# Tuning a nanobody against leucine-rich repeat-containing protein 20

The target was leucine-rich repeat-containing protein 20 from amniotes, possibly just one domain of it. The site was made mostly of loops, with a cluster of leucines set among a proline, a cysteine and several polar side chains.

Target sequence: MQRRMGEAVARVARRVNETVESQSDTLELNLEGNLLHCLPQELGSLLYLRTINLAHNKFQHFPEPLAAAPALESINLEGNEIAEVPTEALATMSSLRSLNLRANPVCPAVRLLVRPLVPFELLLSPEGNVPTA

Starting nanobody: EVQLAESGGGLVEPGGSLRLSCAASGRISSSWVLGWGRQAPGKQRELVATIDFDGGTNYVDSVKGRFTISRDNAKNTVYLQMNSLKPEDTAVYYCNALDILSRRGNGNSWGQGTQVTVSS

Structure prediction before any mutation:
Amino acid sequence: MQRRMGEAVARVARRVNETVESQSDTLELNLEGNLLHCLPQELGSLLYLRTINLAHNKFQHFPEPLAAAPALESINLEGNEIAEVPTEALATMSSLRSLNLRANPVCPAVRLLVRPLVPFELLLSPEGNVPTA
Amino acid sequence: EVQLAESGGGLVEPGGSLRLSCAASGRISSSWVLGWGRQAPGKQRELVATIDFDGGTNYVDSVKGRFTISRDNAKNTVYLQMNSLKPEDTAVYYCNALDILSRRGNGNSWGQGTQVTVSS
Repeated sequence: MQRRMGEAVARVARRVNETVESQSDTLELNLEGNLLHCLPQELGSLLYLRTINLAHNKFQHFPEPLAAAPALESINLEGNEIAEVPTEALATMSSLRSLNLRANPVCPAVRLLVRPLVPFELLLSPEGNVPTA
Repeated sequence: EVQLAESGGGLVEPGGSLRLSCAASGRISSSWVLGWGRQAPGKQRELVATIDFDGGTNYVDSVKGRFTISRDNAKNTVYLQMNSLKPEDTAVYYCNALDILSRRGNGNSWGQGTQVTVSS
């Protein structure tokens, strides 16, 4: 398989630029309520994306393409089906300031183990109100 | 830029079945999710079923087990098989295409709709 990394990056960059230029607010992406369970890998090429709203979808795992978005500061995953906090992926996200996982089936014991490990705001459902998976 | 054309709506008795079809034209890529939404009288339009580029499906609870979404990639067509229909399923059904990478405020494209009426 022949790799043409410079050309592939240029093609992805053009597609990302065309998408961003066609939107009125290029810093935020709202995908709430779309029955989504995965994201395309090309999301990481949205170089200026700061805020993404993925609330009330069908994600069962943290969407890994989010970790590749270099400027991402705020992620709303409220009301999904995510049971595990992805500490390894989150550690690579140096711009991240807030992750909302309220109304996800995150085990209360995980809450105690994870909060000291992250340098950003992690929002989880209060104990006793954790939805079942 | 995606054009969606629905067909297959109609009048059906409770417990009956219908199959909706939607032909999609234009450039569809792996970042697109196809689906069906519906708008009942006096209510807001809601998505009821989606199918992603890998064939993974999702449904709202009210139709799970009764509706089946499928796609034919060669024909660029999405289908909704609706079984065990109830009067509360009465709505205009819209084909939907979502470009996840769209940064416009209207990343969803919707068809013109096809009426489904479930009447005793």

All structures and binding effects described here were computed by a predictive model, and none was measured at the bench. Residues are numbered sequentially along each chain, without an antibody numbering scheme, and belong to the nanobody unless identified as the target's.

In the starting model, all three binding loops reached the site. CDR1 touched target L36 and P40, while CDR2 hydrogen-bonded to target H37 and the backbone of target L35. CDR3 laid L98, I100 and L101 across a largely hydrophobic patch that included target L31, L36, P40 and L43. Each candidate was made from the running best and compared with it.

## L98W and I100W

The first candidate, with L98W and I100W in CDR3, was expected to reduce affinity. L98 had rested against target L31, N34 and L36, and I100 against target L36 and P40. With the tryptophans, no reliable binding pose emerged. Their broad rings may have been too bulky for the patch, though neither could be blamed individually.

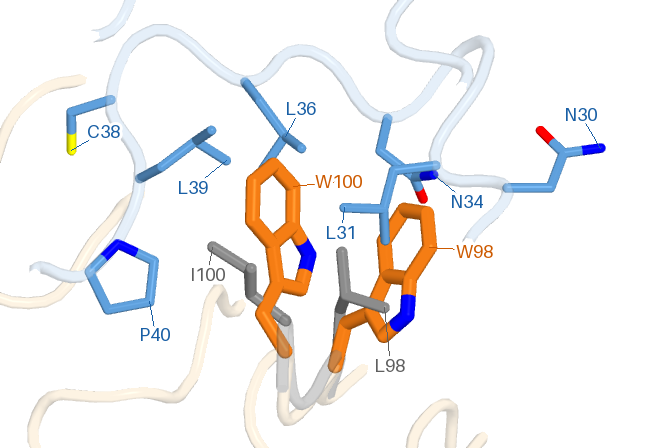
L98W and I100W overlaid on the earlier pose near target L31, L36 and P40, with old side chains gray, new ones orange and target residues blue. These views use one predicted model apiece and draw its polar contacts as dashes; the description keeps to bonds found in a majority of the models.

## T50V and N108D

Pairing T50V in CDR2 with N108D in CDR3 left predicted affinity about the same. Valine kept threonine's packing against target L35 but lacked the hydroxyl to bond with its backbone. D108 lost a faint contact with target N34, and the pose shifted. The hydrogen bond seemed dispensable in this combination, but the starting design remained the running best.

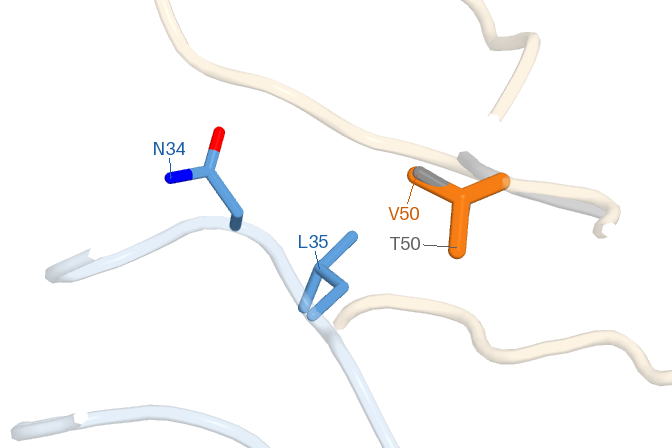
T50V beside target N34 and L35.

## S29R

In CDR1, S29R was expected to reduce affinity. Serine had only grazed target R15, and the arginine version could not be placed with confidence. Bringing a long, positive side chain close to another arginine may have caused repulsion.

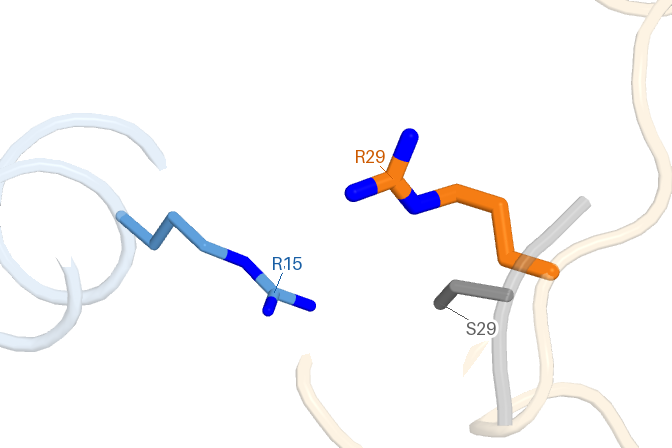
S29R superimposed on the earlier pose, next to target R15.

## R104S

Reduced affinity was also the prediction for R104S in CDR3. R104 had no stable contact with the target, yet replacing it left the pose uncertain. The contacts did not explain this, although the side chain's length or charge may have mattered indirectly.

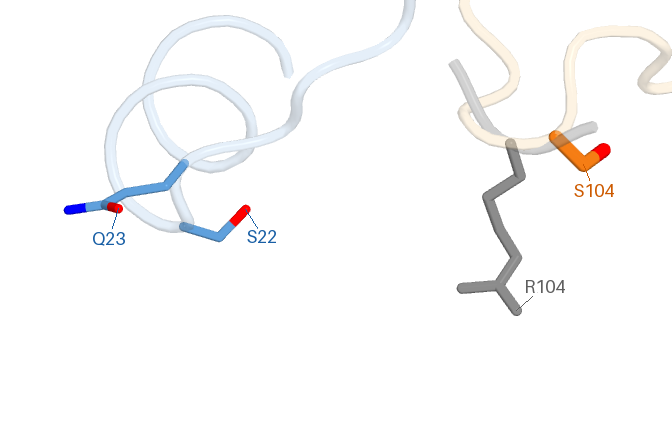
R104S with target S22 and Q23.

## L98F

On its own, L98F was expected to reduce affinity sharply. Leucine's fit against target L31, N34 and L36 gave way to an unresolved binding mode. Since phenylalanine is also hydrophobic, shape was the likelier problem: a rigid, flat ring may not fit where a branched side chain did. The earlier tryptophan result was consistent with that reading.

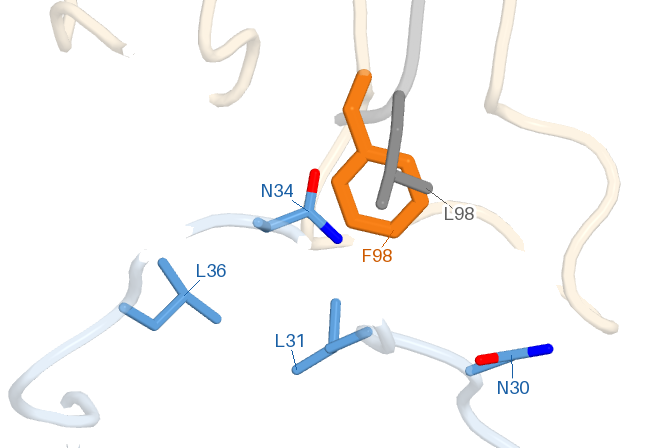
L98F among target N30, L31, N34 and L36.

## F53G and L101K

Together, F53G in CDR2 and L101K in CDR3 were expected to reduce affinity greatly. F53 had leaned on target C38, and L101 on target P40, E42 and L43. The candidate had no dependable pose. Glycine removed a ring and lysine put a charge on a partly oily surface, so either could have done the damage.

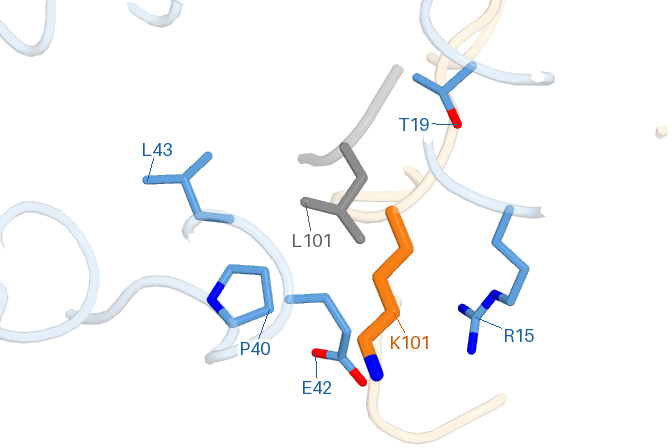
L101K overlaid on the earlier pose near target P40, E42 and L43.

## S31N and N108R

Combining S31N in CDR1 with N108R made little difference to expected affinity. S31 had packed against target P40, whereas N31 only brushed target P40 and E42. Meanwhile, R108 turned a glancing contact with target N34 into a hydrogen bond. A loss and a gain may have cancelled, and neither substitution was kept.

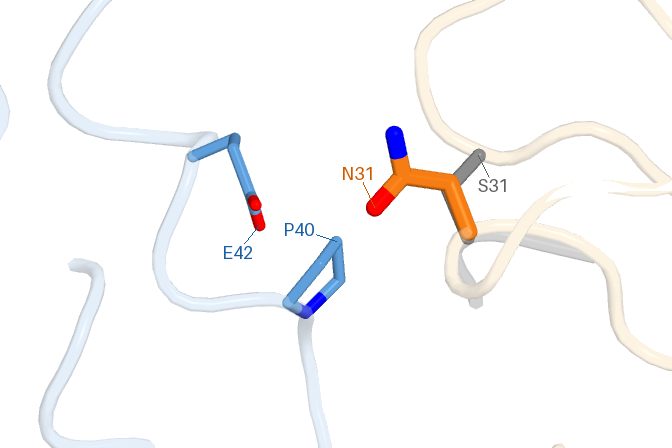
S31N beside target P40 and E42.

## R103A

The CDR3 substitution R103A was expected to enhance affinity. Arginine had lain against target L46, while alanine just skimmed target L29, so added contact at this position could not explain the gain. A small side chain may have let the loop settle more comfortably. This candidate became the running best.

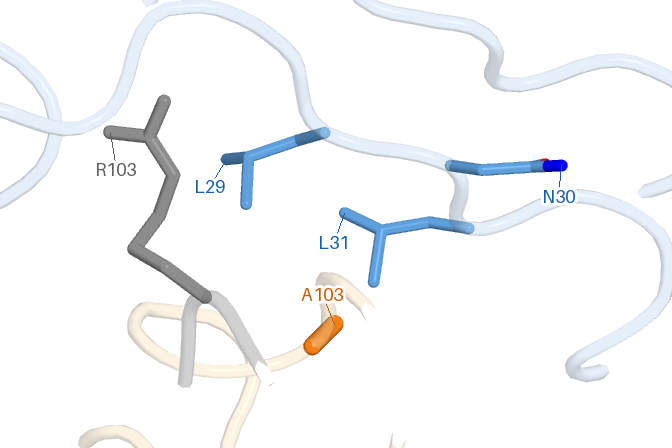
R103A near target L29, N30 and L31, with the old binder laid onto the new pose.

## I100F, L101Y and N108H

Three CDR3 substitutions, I100F, L101Y and N108H, were expected to reduce affinity steeply. I100 and L101 had covered target L36, P40, E42 and L43, with N108 lightly touching target N34. No convincing pose remained. Aromatic rings again seemed a poor match for this patch, though the three effects could not be separated.

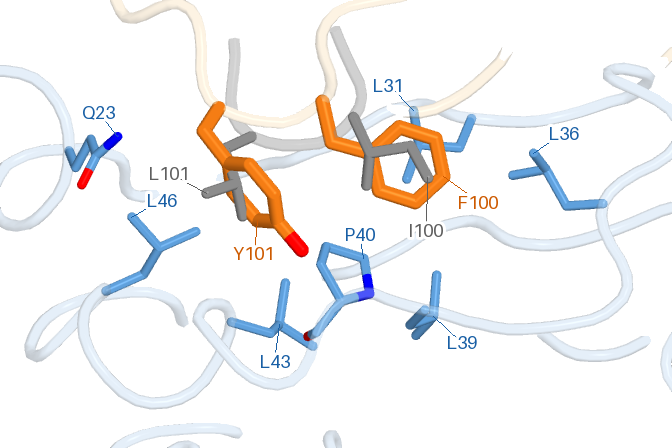
I100F and L101Y superimposed on the earlier pose near target L36, P40 and L43.

## N58D and R104K

With N58D in CDR2 and R104K in CDR3, the prediction was enhanced affinity. D58 lost the hydrogen bond to the backbone of target L35, kept the one to target H37, and packed against target L35, H37 and K58. Its negative charge may have suited that nearby lysine, although no salt bridge appeared.

K104, like the arginine before it, stayed positive and made no lasting contact. Elsewhere, I100 lost its contact with target L36. Both substitutions were carried forward, with their separate contributions unknown.

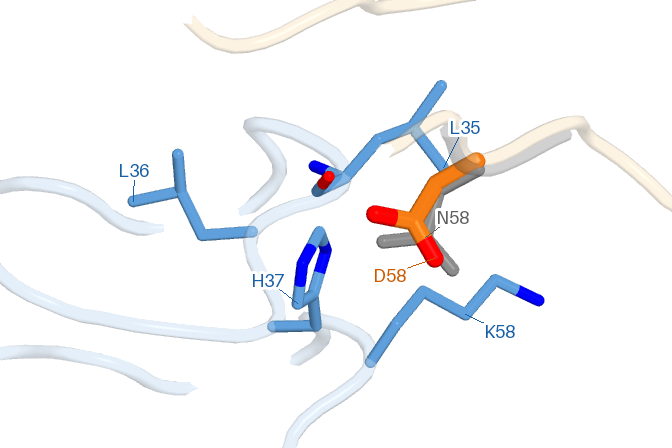
N58D with target L35, H37 and K58.

## S31V, I100F and S102Y

A large reduction in affinity was expected from S31V, I100F and S102Y. S31 and I100 had both rested on target P40, and S102 had brushed target Q23, T26 and L29. With all three enlarged, the nanobody could not be positioned reliably. Crowding was a plausible cause, and I100F had now appeared in two poor candidates, though never alone.

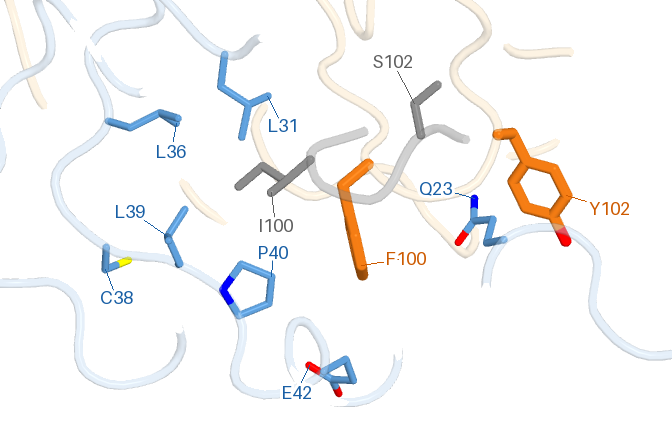
I100F and S102Y overlaid on the earlier pose near target Q23, L36 and P40.

## S30K and A103L

S30K in CDR1 and A103L in CDR3 were expected to reduce affinity severely. In the running best, S30 grazed target E42 and A103 sat against target Q23. The new candidate yielded no trustworthy pose. This fitted a preference for a small residue at position 103, but the lysine could also have contributed.

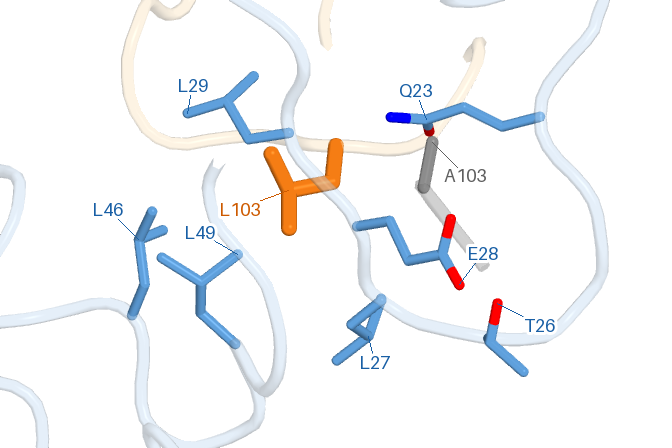
A103L among target Q23, T26, L29 and L46.

## S29N and G105N

Two asparagines, from S29N in CDR1 and G105N in CDR3, were expected to enhance affinity. Position 29 had no persistent contact before or after, and N105 gave up glycine's faint contacts with target E28, L29 and N30. The contacts offered no explanation, though loop shape might have changed. Both substitutions entered the running best.

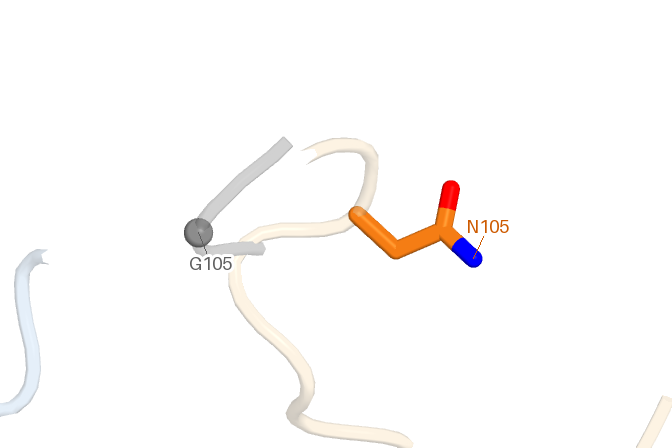
G105N with the old binder laid onto the new pose and no target residue close enough to draw.

## D52Y, D58N and N105G

Introducing D52Y in CDR2 alongside the reversions D58N and N105G was expected to enhance affinity. D52 had hydrogen-bonded to target H37. Y52 instead packed along target L36, H37 and C38 and bonded to the backbone of the latter two. N58 regained its bond to the backbone of target L35, while position 105 still made no stable contact.

Tyrosine offers both a ring for packing and a hydroxyl for hydrogen bonding, which plausibly suited this target loop, but its effect was not isolated from the reversions. All three changes were kept.

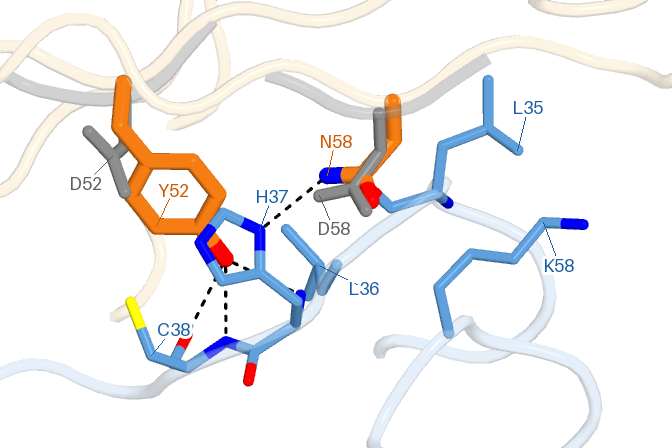
D52Y and D58N against target L35, L36, H37, C38 and K58.

## S31F and L101K

For S31F with L101K, the forecast was greatly reduced affinity. F31 kept serine's contact with target P40 and added target E42. K101 formed a salt bridge with target E18 and still touched target E42, but abandoned target P40 and L43. Both candidates containing L101K fared badly, suggesting that leucine's hydrophobic packing was worth more than a new charge pair, although F31 could not be cleared.

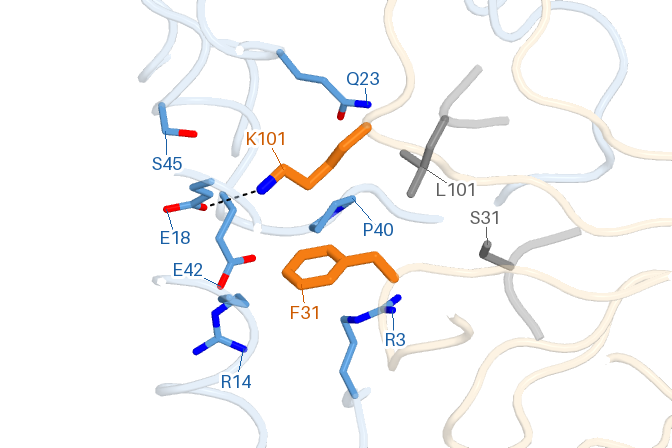
S31F and L101K with target E18, P40 and E42.

## S31Y, Y52R and S102D

The combination of S31Y, Y52R and S102D was expected to reduce affinity by a wide margin. S31 had met target P40, Y52 had spanned target L36 to C38, and S102 had skimmed target T26 and L29. No credible pose was found afterward. Losing the packing and backbone bonds of Y52 was one plausible cause among the three changes.

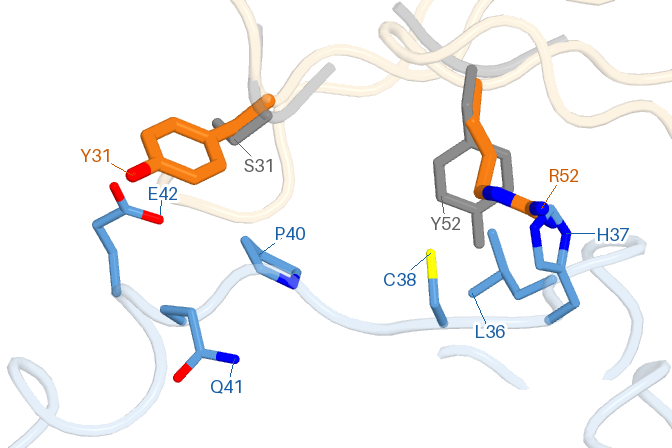
S31Y and Y52R superimposed on the earlier pose near target H37, C38, P40 and E42.

## S31T, N58D and Y59W

Expected affinity was essentially unchanged by S31T, N58D and Y59W. T31 kept target P40 and also reached target E42, while D58 again lost the backbone bond to target L35. In CDR2, W59 only brushed target L35 and K58, as tyrosine had, so its extra bulk found little use. The running best stayed as it was.

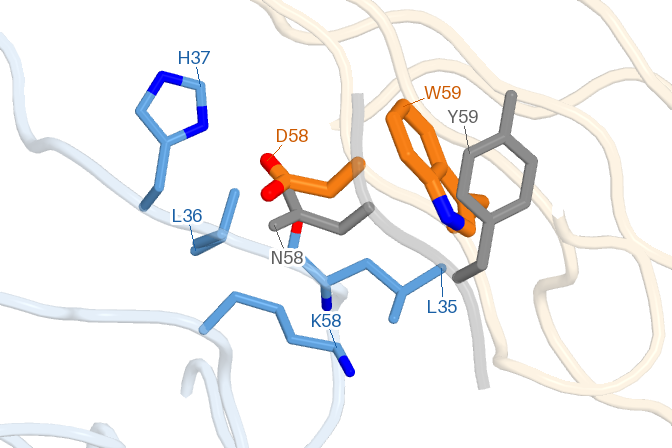
N58D and Y59W beside target L35, H37 and K58.

## The resulting nanobody

The best design overall was the candidate made with D52Y, D58N and N105G. It differed from the start by S29N, D52Y, R103A and R104K, which together were expected to enhance affinity greatly, and its interface was predicted with confidence.

Final sequence: EVQLAESGGGLVEPGGSLRLSCAASGRINSSWVLGWGRQAPGKQRELVATIYFDGGTNYVDSVKGRFTISRDNAKNTVYLQMNSLKPEDTAVYYCNALDILSAKGNGNSWGQGTQVTVSS

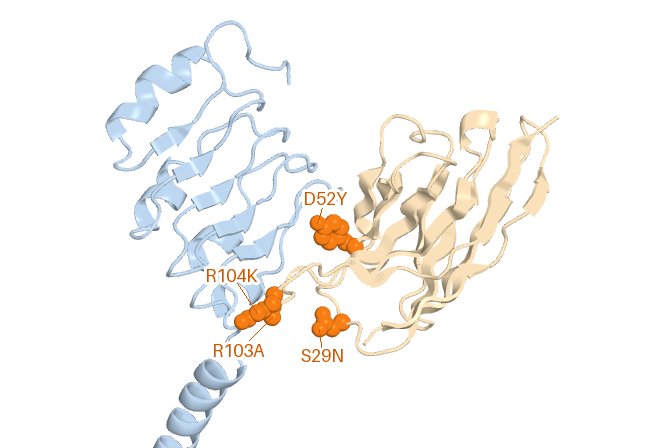
The final complex, with the target pale blue, the nanobody pale orange, and the side chains from S29N, D52Y, R103A and R104K as orange spheres.

## What this target wants from a binder

The predictions favored branched hydrophobic side chains in CDR3: L98 against target L31, N34 and L36, I100 against target P40, and L101 against target P40, E42 and L43. Nearby, they favored a small residue at 103, where alanine's backbone ultimately bonded to target T26, and apparently a long, positive one at 104.

Along the target loop from N34 to C38, they favored packing combined with hydrogen bonds. Y52 supplied both, T50 and N58 bonded to the backbone of target L35, and N108 bonded to target N34. V33 covered target L36, and framework residues L47 and V60 met target L35. Position 58 accepted asparagine or aspartate, and position 31 accepted small polar residues.

The predictions disfavored phenylalanine at 98, arginine at 29 and serine at 104, each tested alone. Aromatic rings at 100 or 101, lysine at 101, leucine at 103 and arginine at 52 also looked worth avoiding, though that evidence came only from combined substitutions.